Side chains at the interface of a minibinder and a DUF2197 protein

An arginine on an exposed strand of the target offered a binder both a backbone to pair with and a positive charge to answer. The target was a DUF2197 domain-containing protein from Eubacteriales, and the binder was a 65-residue minibinder. All structures and changes in binding described here came from computational prediction, with nothing measured at the bench.

Target sequence: MKNEAKENIEYKAQIRKVCPMCEREVILRLTNQQTMELEEYQRYGGLIQDRMPSQDRFGREFIKTGYCPECQEMLFHTECEDSVSYIINGVVK

Starting binder sequence: RVLRAYQYYEFEVDGRPMVRAEVRMRRYEDGRTEAEGEAESDSETEAENALNFLFDTLLDFFDRQ

Here is the predicted structure of the unmutated complex.
Amino acid sequence: MKNEAKENIEYKAQIRKVCPMCEREVILRLTNQQTMELEEYQRYGGLIQDRMPSQDRFGREFIKTGYCPECQEMLFHTECEDSVSYIINGVVK
Amino acid sequence: RVLRAYQYYEFEVDGRPMVRAEVRMRRYEDGRTEAEGEAESDSETEAENALNFLFDTLLDFFDRQ
């Protein structure tokens, strides 16, 4: 269970993308472990679920496709349980 | 009719920009695909990897349409 007031997460890095469905700018913040896994994934490739076991399903999909959590919820009929890692901005011109 | 897609990517570690990339892609009715993109990084290899990653991402996006 995720705590809404969980403020002690230390983020090392971030990814900024534009969602191809809604065209909003989305930032996913990454812990140190997730950052190392992402760097390995980008360098060596392979299956993202194997390379980034610390990243949840929504984060892995965002990394692969750029779909923001809201668009993923609409497409896959599931709810994102870790929304605190995201910053969702307005539509990019 | 033309399908269009855009992908932007920026990766930052400890507040320092590591790589930035963007790609625009168009797919025409006859199946032709045109893309333009750019990437910037202190590492030429990281810039190329990011650009290729975005390129592949948009190709997969169009293939799902």
């Amino acid at each position: 269970m995720k705590n809404e007031a969980k403020e002690n997460i230390e983020y090392k890095a971030q990814i900024r993308k534009v969602c191809p469905m809604c065209e909003r700018e989305v930032i996913l913040r990454l812990t140190n472990q997730q950052t190392m896994e992402l760097e390995e994934y980008q360098r060596y490739g392979g299956l993202i679920q194997d390379r980034m076991p610390s990243q949840d399903r929504f984060g892995r999909e965002f990394i692969k496709t750029g779909y923001c959590p809201e668009c993923q919820e609409m497409l896959f009929h599931t709810e994102c349980e870790d929304s605190v890692s995201y910053i969702i901005n307005g539509v990019v011109k | 009719r033309v399908l269009r897609a855009y992908q932007y990517y920026e990766f930052e570690v400890d507040g320092r920009p590591m790589v930035r990339a963007e790609v625009r892609m168009r797919r025409y009715e006859d199946g032709r695909t045109e893309a333009e993109g750019e990437a910037e990084s202190d590492s030429e290899t990281e810039a190329e990897n990011a650009l290729n990653f975005l390129f592949d991402t948009l190709l997969d996006f169009f293939d799902r349409q």

That arginine, R16, paired with E10 on the binder's first strand, which ran alongside target residues K12 to V18. The binder's helix covered a neighbouring patch around target P20 and I63 to Y67. Each design below made one edit to the template, meaning the best design up to that point.

The first design carried Y9R, replacing a strand tyrosine that lay against target I15 and K17 and hydrogen-bonded to target Q42. It ranked far worse than the template. The arginine variant could not be placed reliably, so its contacts were unknown. Plausibly, the site missed the flat ring and resisted a positive charge beside K17.

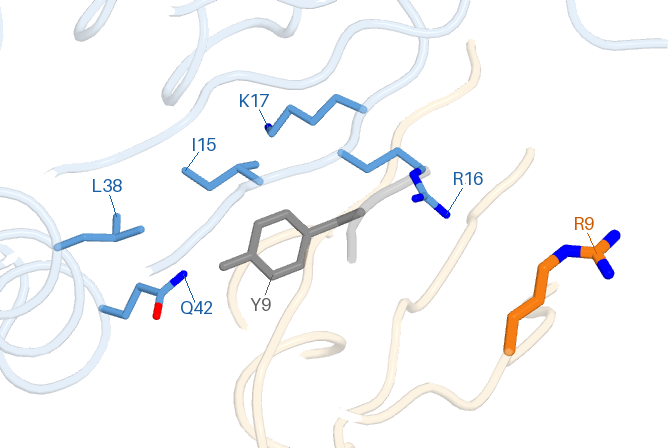
Y9R overlaid on the template's pose, with the old side chain gray, the new one orange, and target residues including I15, K17 and Q42 blue. These views use one predicted model apiece and draw its polar contacts as dashes; the text follows the consensus of the predictions, so the two can differ.

V13M lengthened a binder valine that rested on target K12 and A13. The edit was predicted to be neutral and was not kept. Methionine touched the same residues, suggesting that the position had room for a longer nonpolar chain but little use for it.

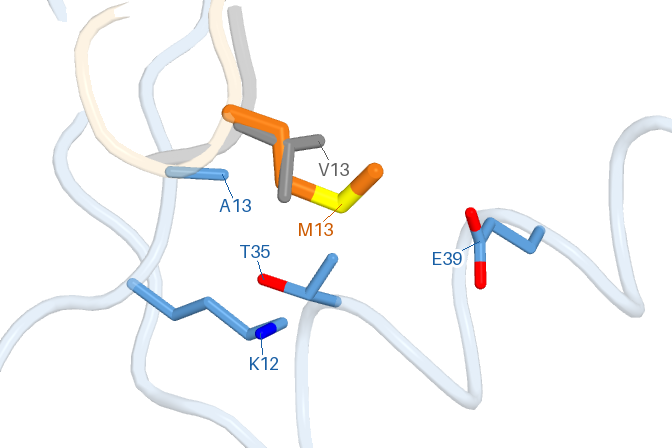
V13M beside target K12, A13, T35 and E39.

Binder F11 sat against T35, L38 and E39 on a target helix, and F11Q exchanged its ring for an amide. The result was a large predicted loss. No dependable binding arrangement emerged, probably because a polar group was a poor partner for the nonpolar surface around L38.

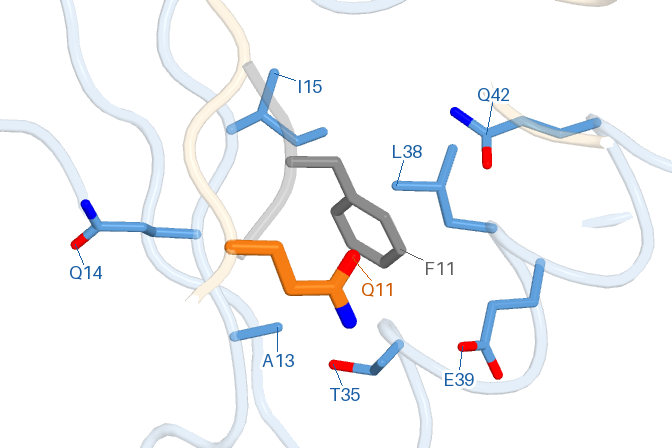
F11Q overlaid on the template's pose, near target I15, T35, L38 and E39.

In the binder's helix, T57G removed a side chain that touched target T65 and hydrogen-bonded to the backbone of target K64. This design came out ahead in the prediction and became the template. Glycine only grazed those residues, but binder Q7 now reached target K17 and binder F53 reached target Y41, while binder D60 came near the like-charged target E61. Glycine usually costs helix stability, so the gain may have come from letting the surrounding surfaces settle together.

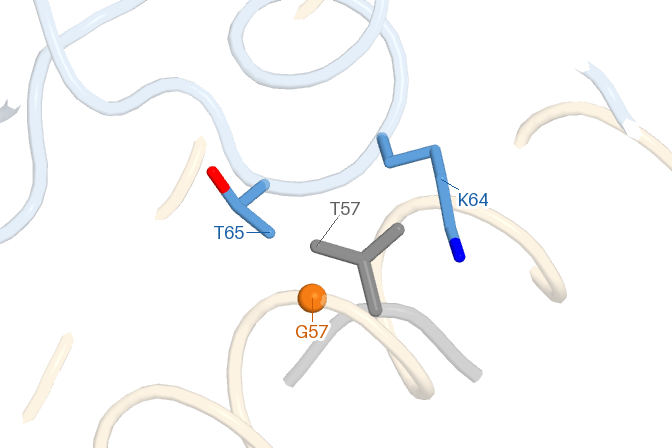
T57G with target K64 and T65.

F11L put leucine in place of the binder ring that now contacted target I15, T35, L38 and E39. It ranked about level, and the template stayed. Leucine made only glancing contact with target A13, Q14, I15 and L38, and binder Y6 and Y8 lost their packing on target V18 and R16, respectively. The thinner contacts did not explain the tie, though a branched hydrocarbon was apparently tolerated where an amide was not.

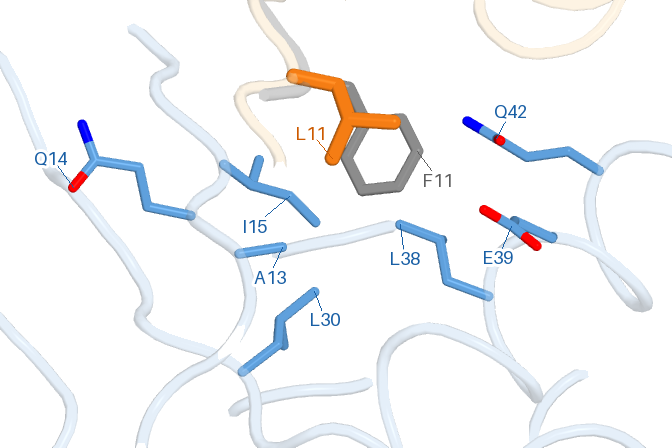
F11L among target A13, Q14, I15 and L38.

Q7L altered a binder glutamine that leaned on target K17 and hydrogen-bonded to the backbone of target V18 and T65. It was predicted to be strongly deleterious. Leucine found no lasting contact, and binder R64 came away from target Y67. New packing of binder E10 on target R16 and the separation of binder D60 from target E61 did not compensate. The amide had probably tied a target strand and loop to the binder through bonds that a hydrocarbon cannot make.

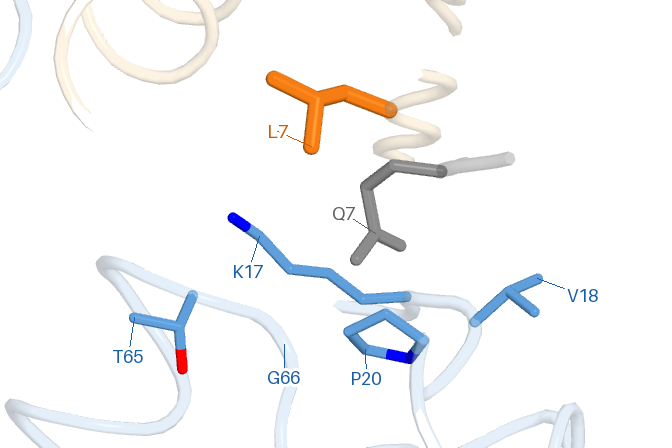
Q7L near target K17, V18, P20 and T65.

The helix residue L58 had no consistent contact with the target when L58R made it basic. The design fell far behind in the prediction, with no trustworthy placement of the binder. Lost contacts could not account for this. The leucine may have supported the binder's own fold, or a charge may have been unwelcome near target P20.

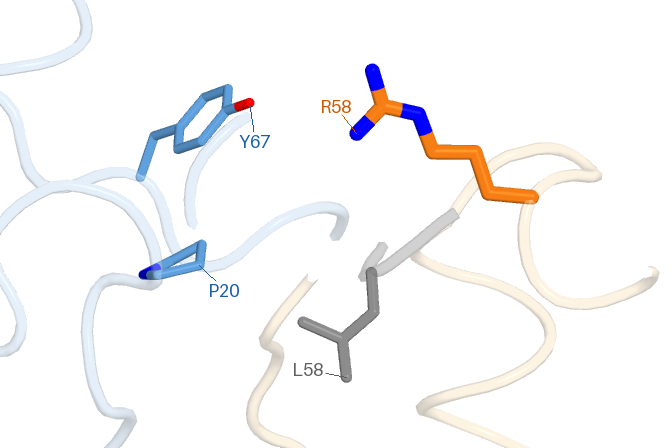
L58R overlaid on the template's pose, with target P20 and Y67.

V13K placed a lysine where the binder's valine met target K12 and A13. A large predicted loss followed, and the geometry of the complex became uncertain. Since the similarly long methionine had been tolerated, charge was the likelier cause, perhaps through repulsion from target K12.

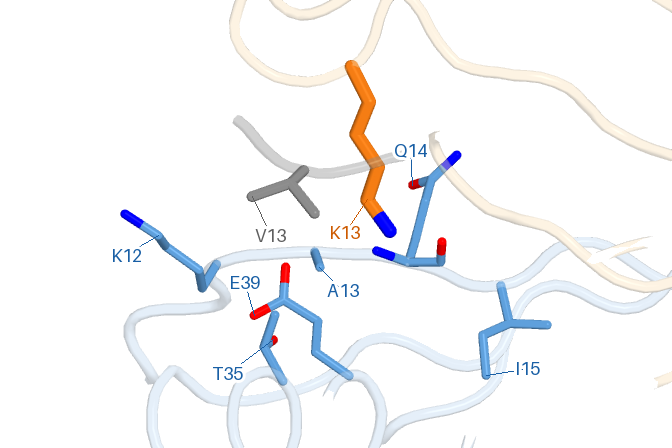
V13K overlaid on the template's pose, near target K12, A13, Q14 and T35.

Binder Y8 lay across target R16 and V18, and Y8R turned it into arginine. The edit was predicted to be beneficial and joined T57G in the template. Arginine kept the V18 contact and formed a salt bridge with target E25. Elsewhere, binder E10 packed against target R16, binder V13 reached target T35, and binder E46 paired with target R43. The long side chain likely suited this spot because its stem could cover V18 while its tip reached an acid.

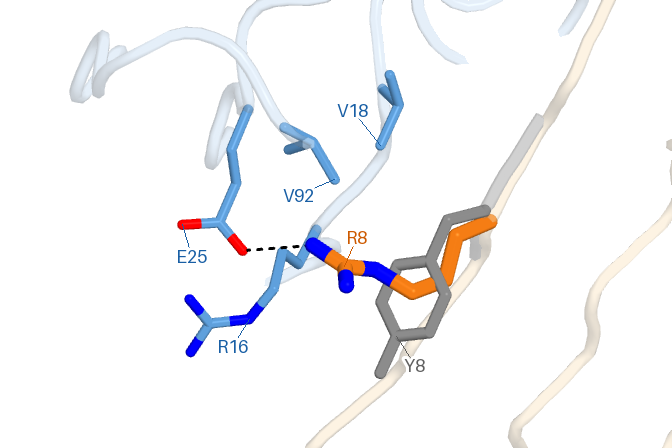
Y8R with target R16, V18, E25 and V92.

E10D shortened the binder acid that engaged target R16 through backbone hydrogen bonding, packing and a salt bridge. The ranking hardly moved, so glutamate stayed. Aspartate preserved all these interactions, although binder R8 now sat near the positive charge of R16. The flexible target arginine seemed able to accommodate either acid.

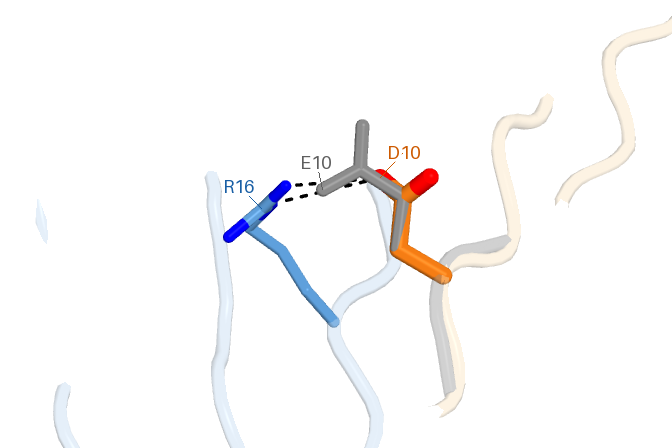
E10D opposite target R16.

E12W introduced a bulky ring at a binder position whose backbone hydrogen-bonded to that of target Q14. This design ranked worse. Tryptophan retained the backbone bond and lay against target R16, but binder E10 lost its salt bridge to that arginine. Binder F11 shifted from target I15 toward A13, which binder V13 no longer touched. Despite a new backbone bond between binder R8 and target V18, the ring appeared to disturb more than it added.

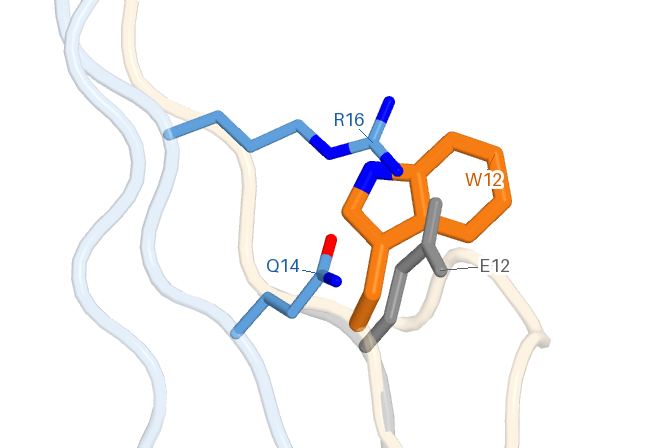
E12W beside target Q14 and R16.

With F11M, a flexible chain replaced the binder ring that contacted target I15, T35, L38 and E39. The prediction showed a loss. Methionine held on to I15 and L38 but not T35 or E39, while binder R8 gained a backbone bond to target V18. Leucine had tied on an earlier template with lighter contacts, so coverage alone was not the explanation. Side-chain shape or flexibility may also have mattered.

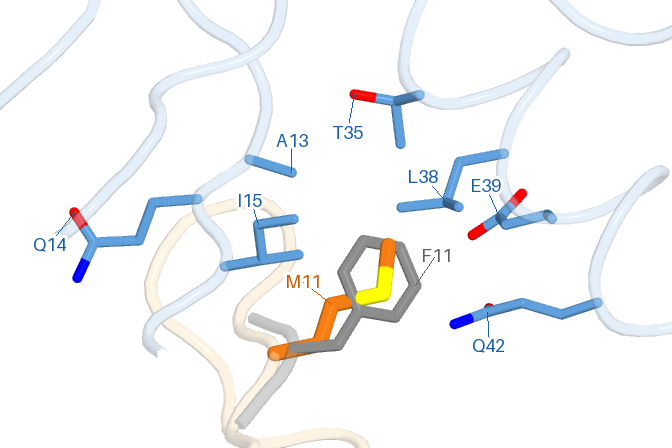
F11M among target I15, T35, L38 and E39.

On the binder's second strand, V19 only brushed target Q42, and V19F enlarged it. The edit was predicted to be deleterious. Phenylalanine made fuller contact with Q42, but the salt bridge from binder E46 to target R43 disappeared. The added bulk may have displaced a more useful interaction nearby.

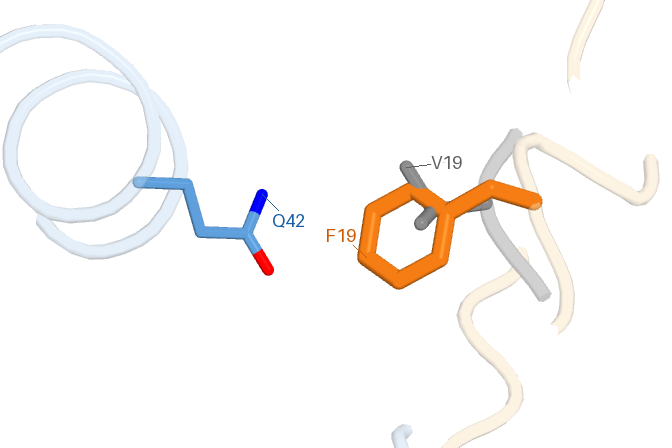
V19F next to target Q42.

V13K was then applied to the template containing R8, in which the valine touched target T35 as well as K12 and A13. It again ranked far worse and yielded no reliable complex. The repeat supported the inference that this spot disfavored a positive charge.

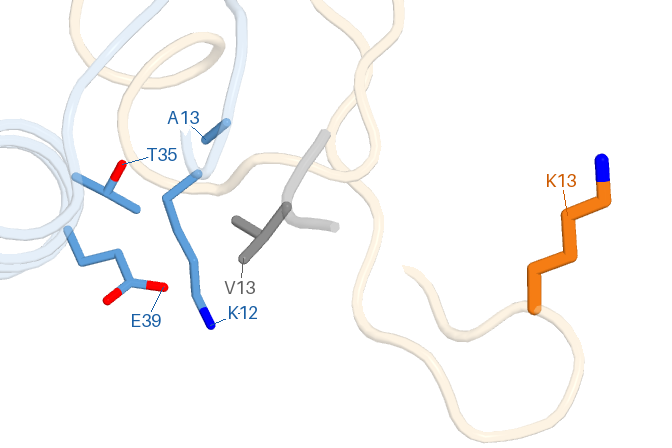
V13K overlaid on the template's pose, with target K12, A13, T35 and E39.

L58E made an acid of the binder leucine, which by now lightly touched target P20. The predicted loss was large, and the binder's position could not be established. With both charges faring badly, the likely requirement was nonpolar character, whether for the binder's fold or for the surface facing P20.

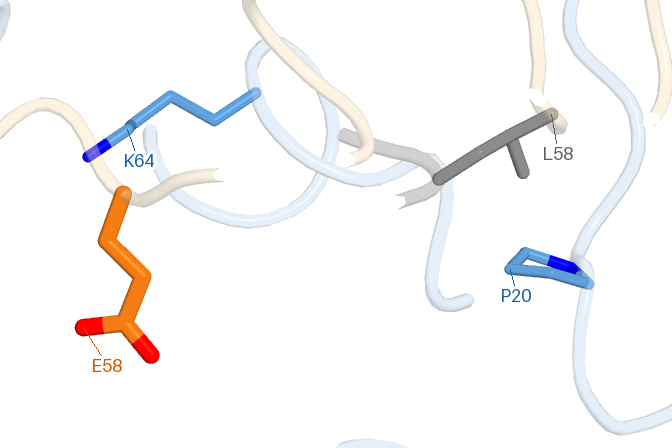
L58E overlaid on the template's pose, near target P20 and K64.

F53M replaced a ring on the binder's helix that rested against target Y41 and Q42. It brought a predicted gain and was carried forward. Methionine lay against target I63 and K64 instead. Binder L58 settled onto target P20, binder E46 packed against target R43, and binder D60 hydrogen-bonded to target Y67, although binder R64 lost a salt bridge to target E61. A slimmer, more pliable side chain may have let the helix seat better.

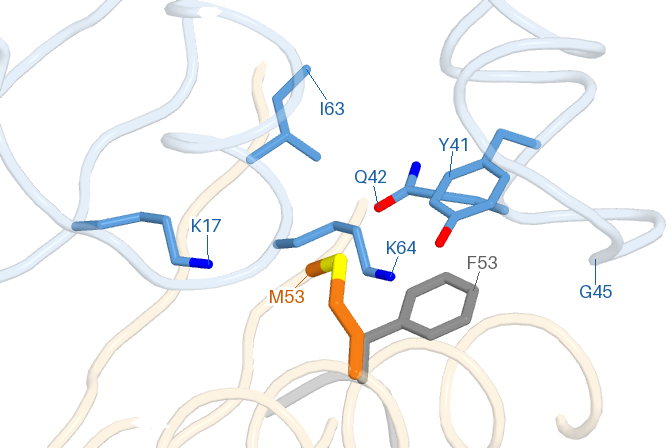
F53M among target Y41, Q42, I63 and K64.

E12A trimmed the binder glutamate whose backbone paired with target Q14. It was neutral in the prediction and was not adopted. The backbone bond survived and binder R8 reached target V92, while binder E10 and F11 lost packing on target R16 and I15, respectively. Taken with E12W, this suggested a position that worked through its backbone, where a small side chain sufficed and a very large one interfered.

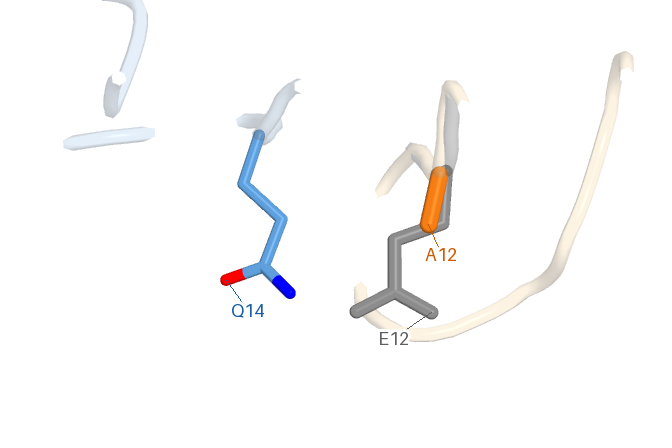
E12A beside target Q14.

The best design overall combined Y8R, F53M and T57G. It ranked far better than the start, and its interface was predicted with confidence.

Final binder sequence: RVLRAYQRYEFEVDGRPMVRAEVRMRRYEDGRTEAEGEAESDSETEAENALNMLFDGLLDFFDRQ

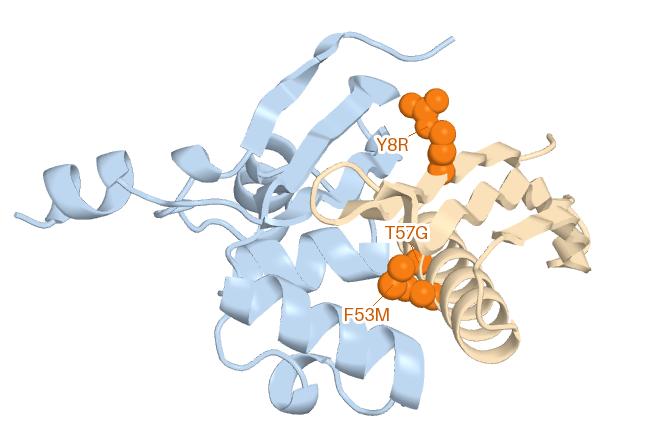
The final complex, with the target pale blue, the binder pale orange, and side chains that differ from the start as orange spheres.

The predictions favored a binder strand that paired its backbone with target R16, Q14 and K12 through binder positions 10, 12 and 14. Along it, they favored glutamine at 7 to bond with the target backbone, arginine at 8 to reach target E25, and tyrosine at 9 against target I15, K17 and Q42. Either acid served at 10. Position 11 did best with phenylalanine or leucine, 12 accepted glutamate or alanine, and 13 took a nonpolar valine or methionine.

On the binder's helix, the predictions favored methionine at 53 against target I63 and K64, glycine at 57, and leucine at 58 facing target P20. They disfavored arginine at binder position 9, lysine at 13, either charge at 58, leucine at 7, glutamine or methionine at 11, and large rings at 12 or 19, where an added contact came with the loss of a nearby salt bridge.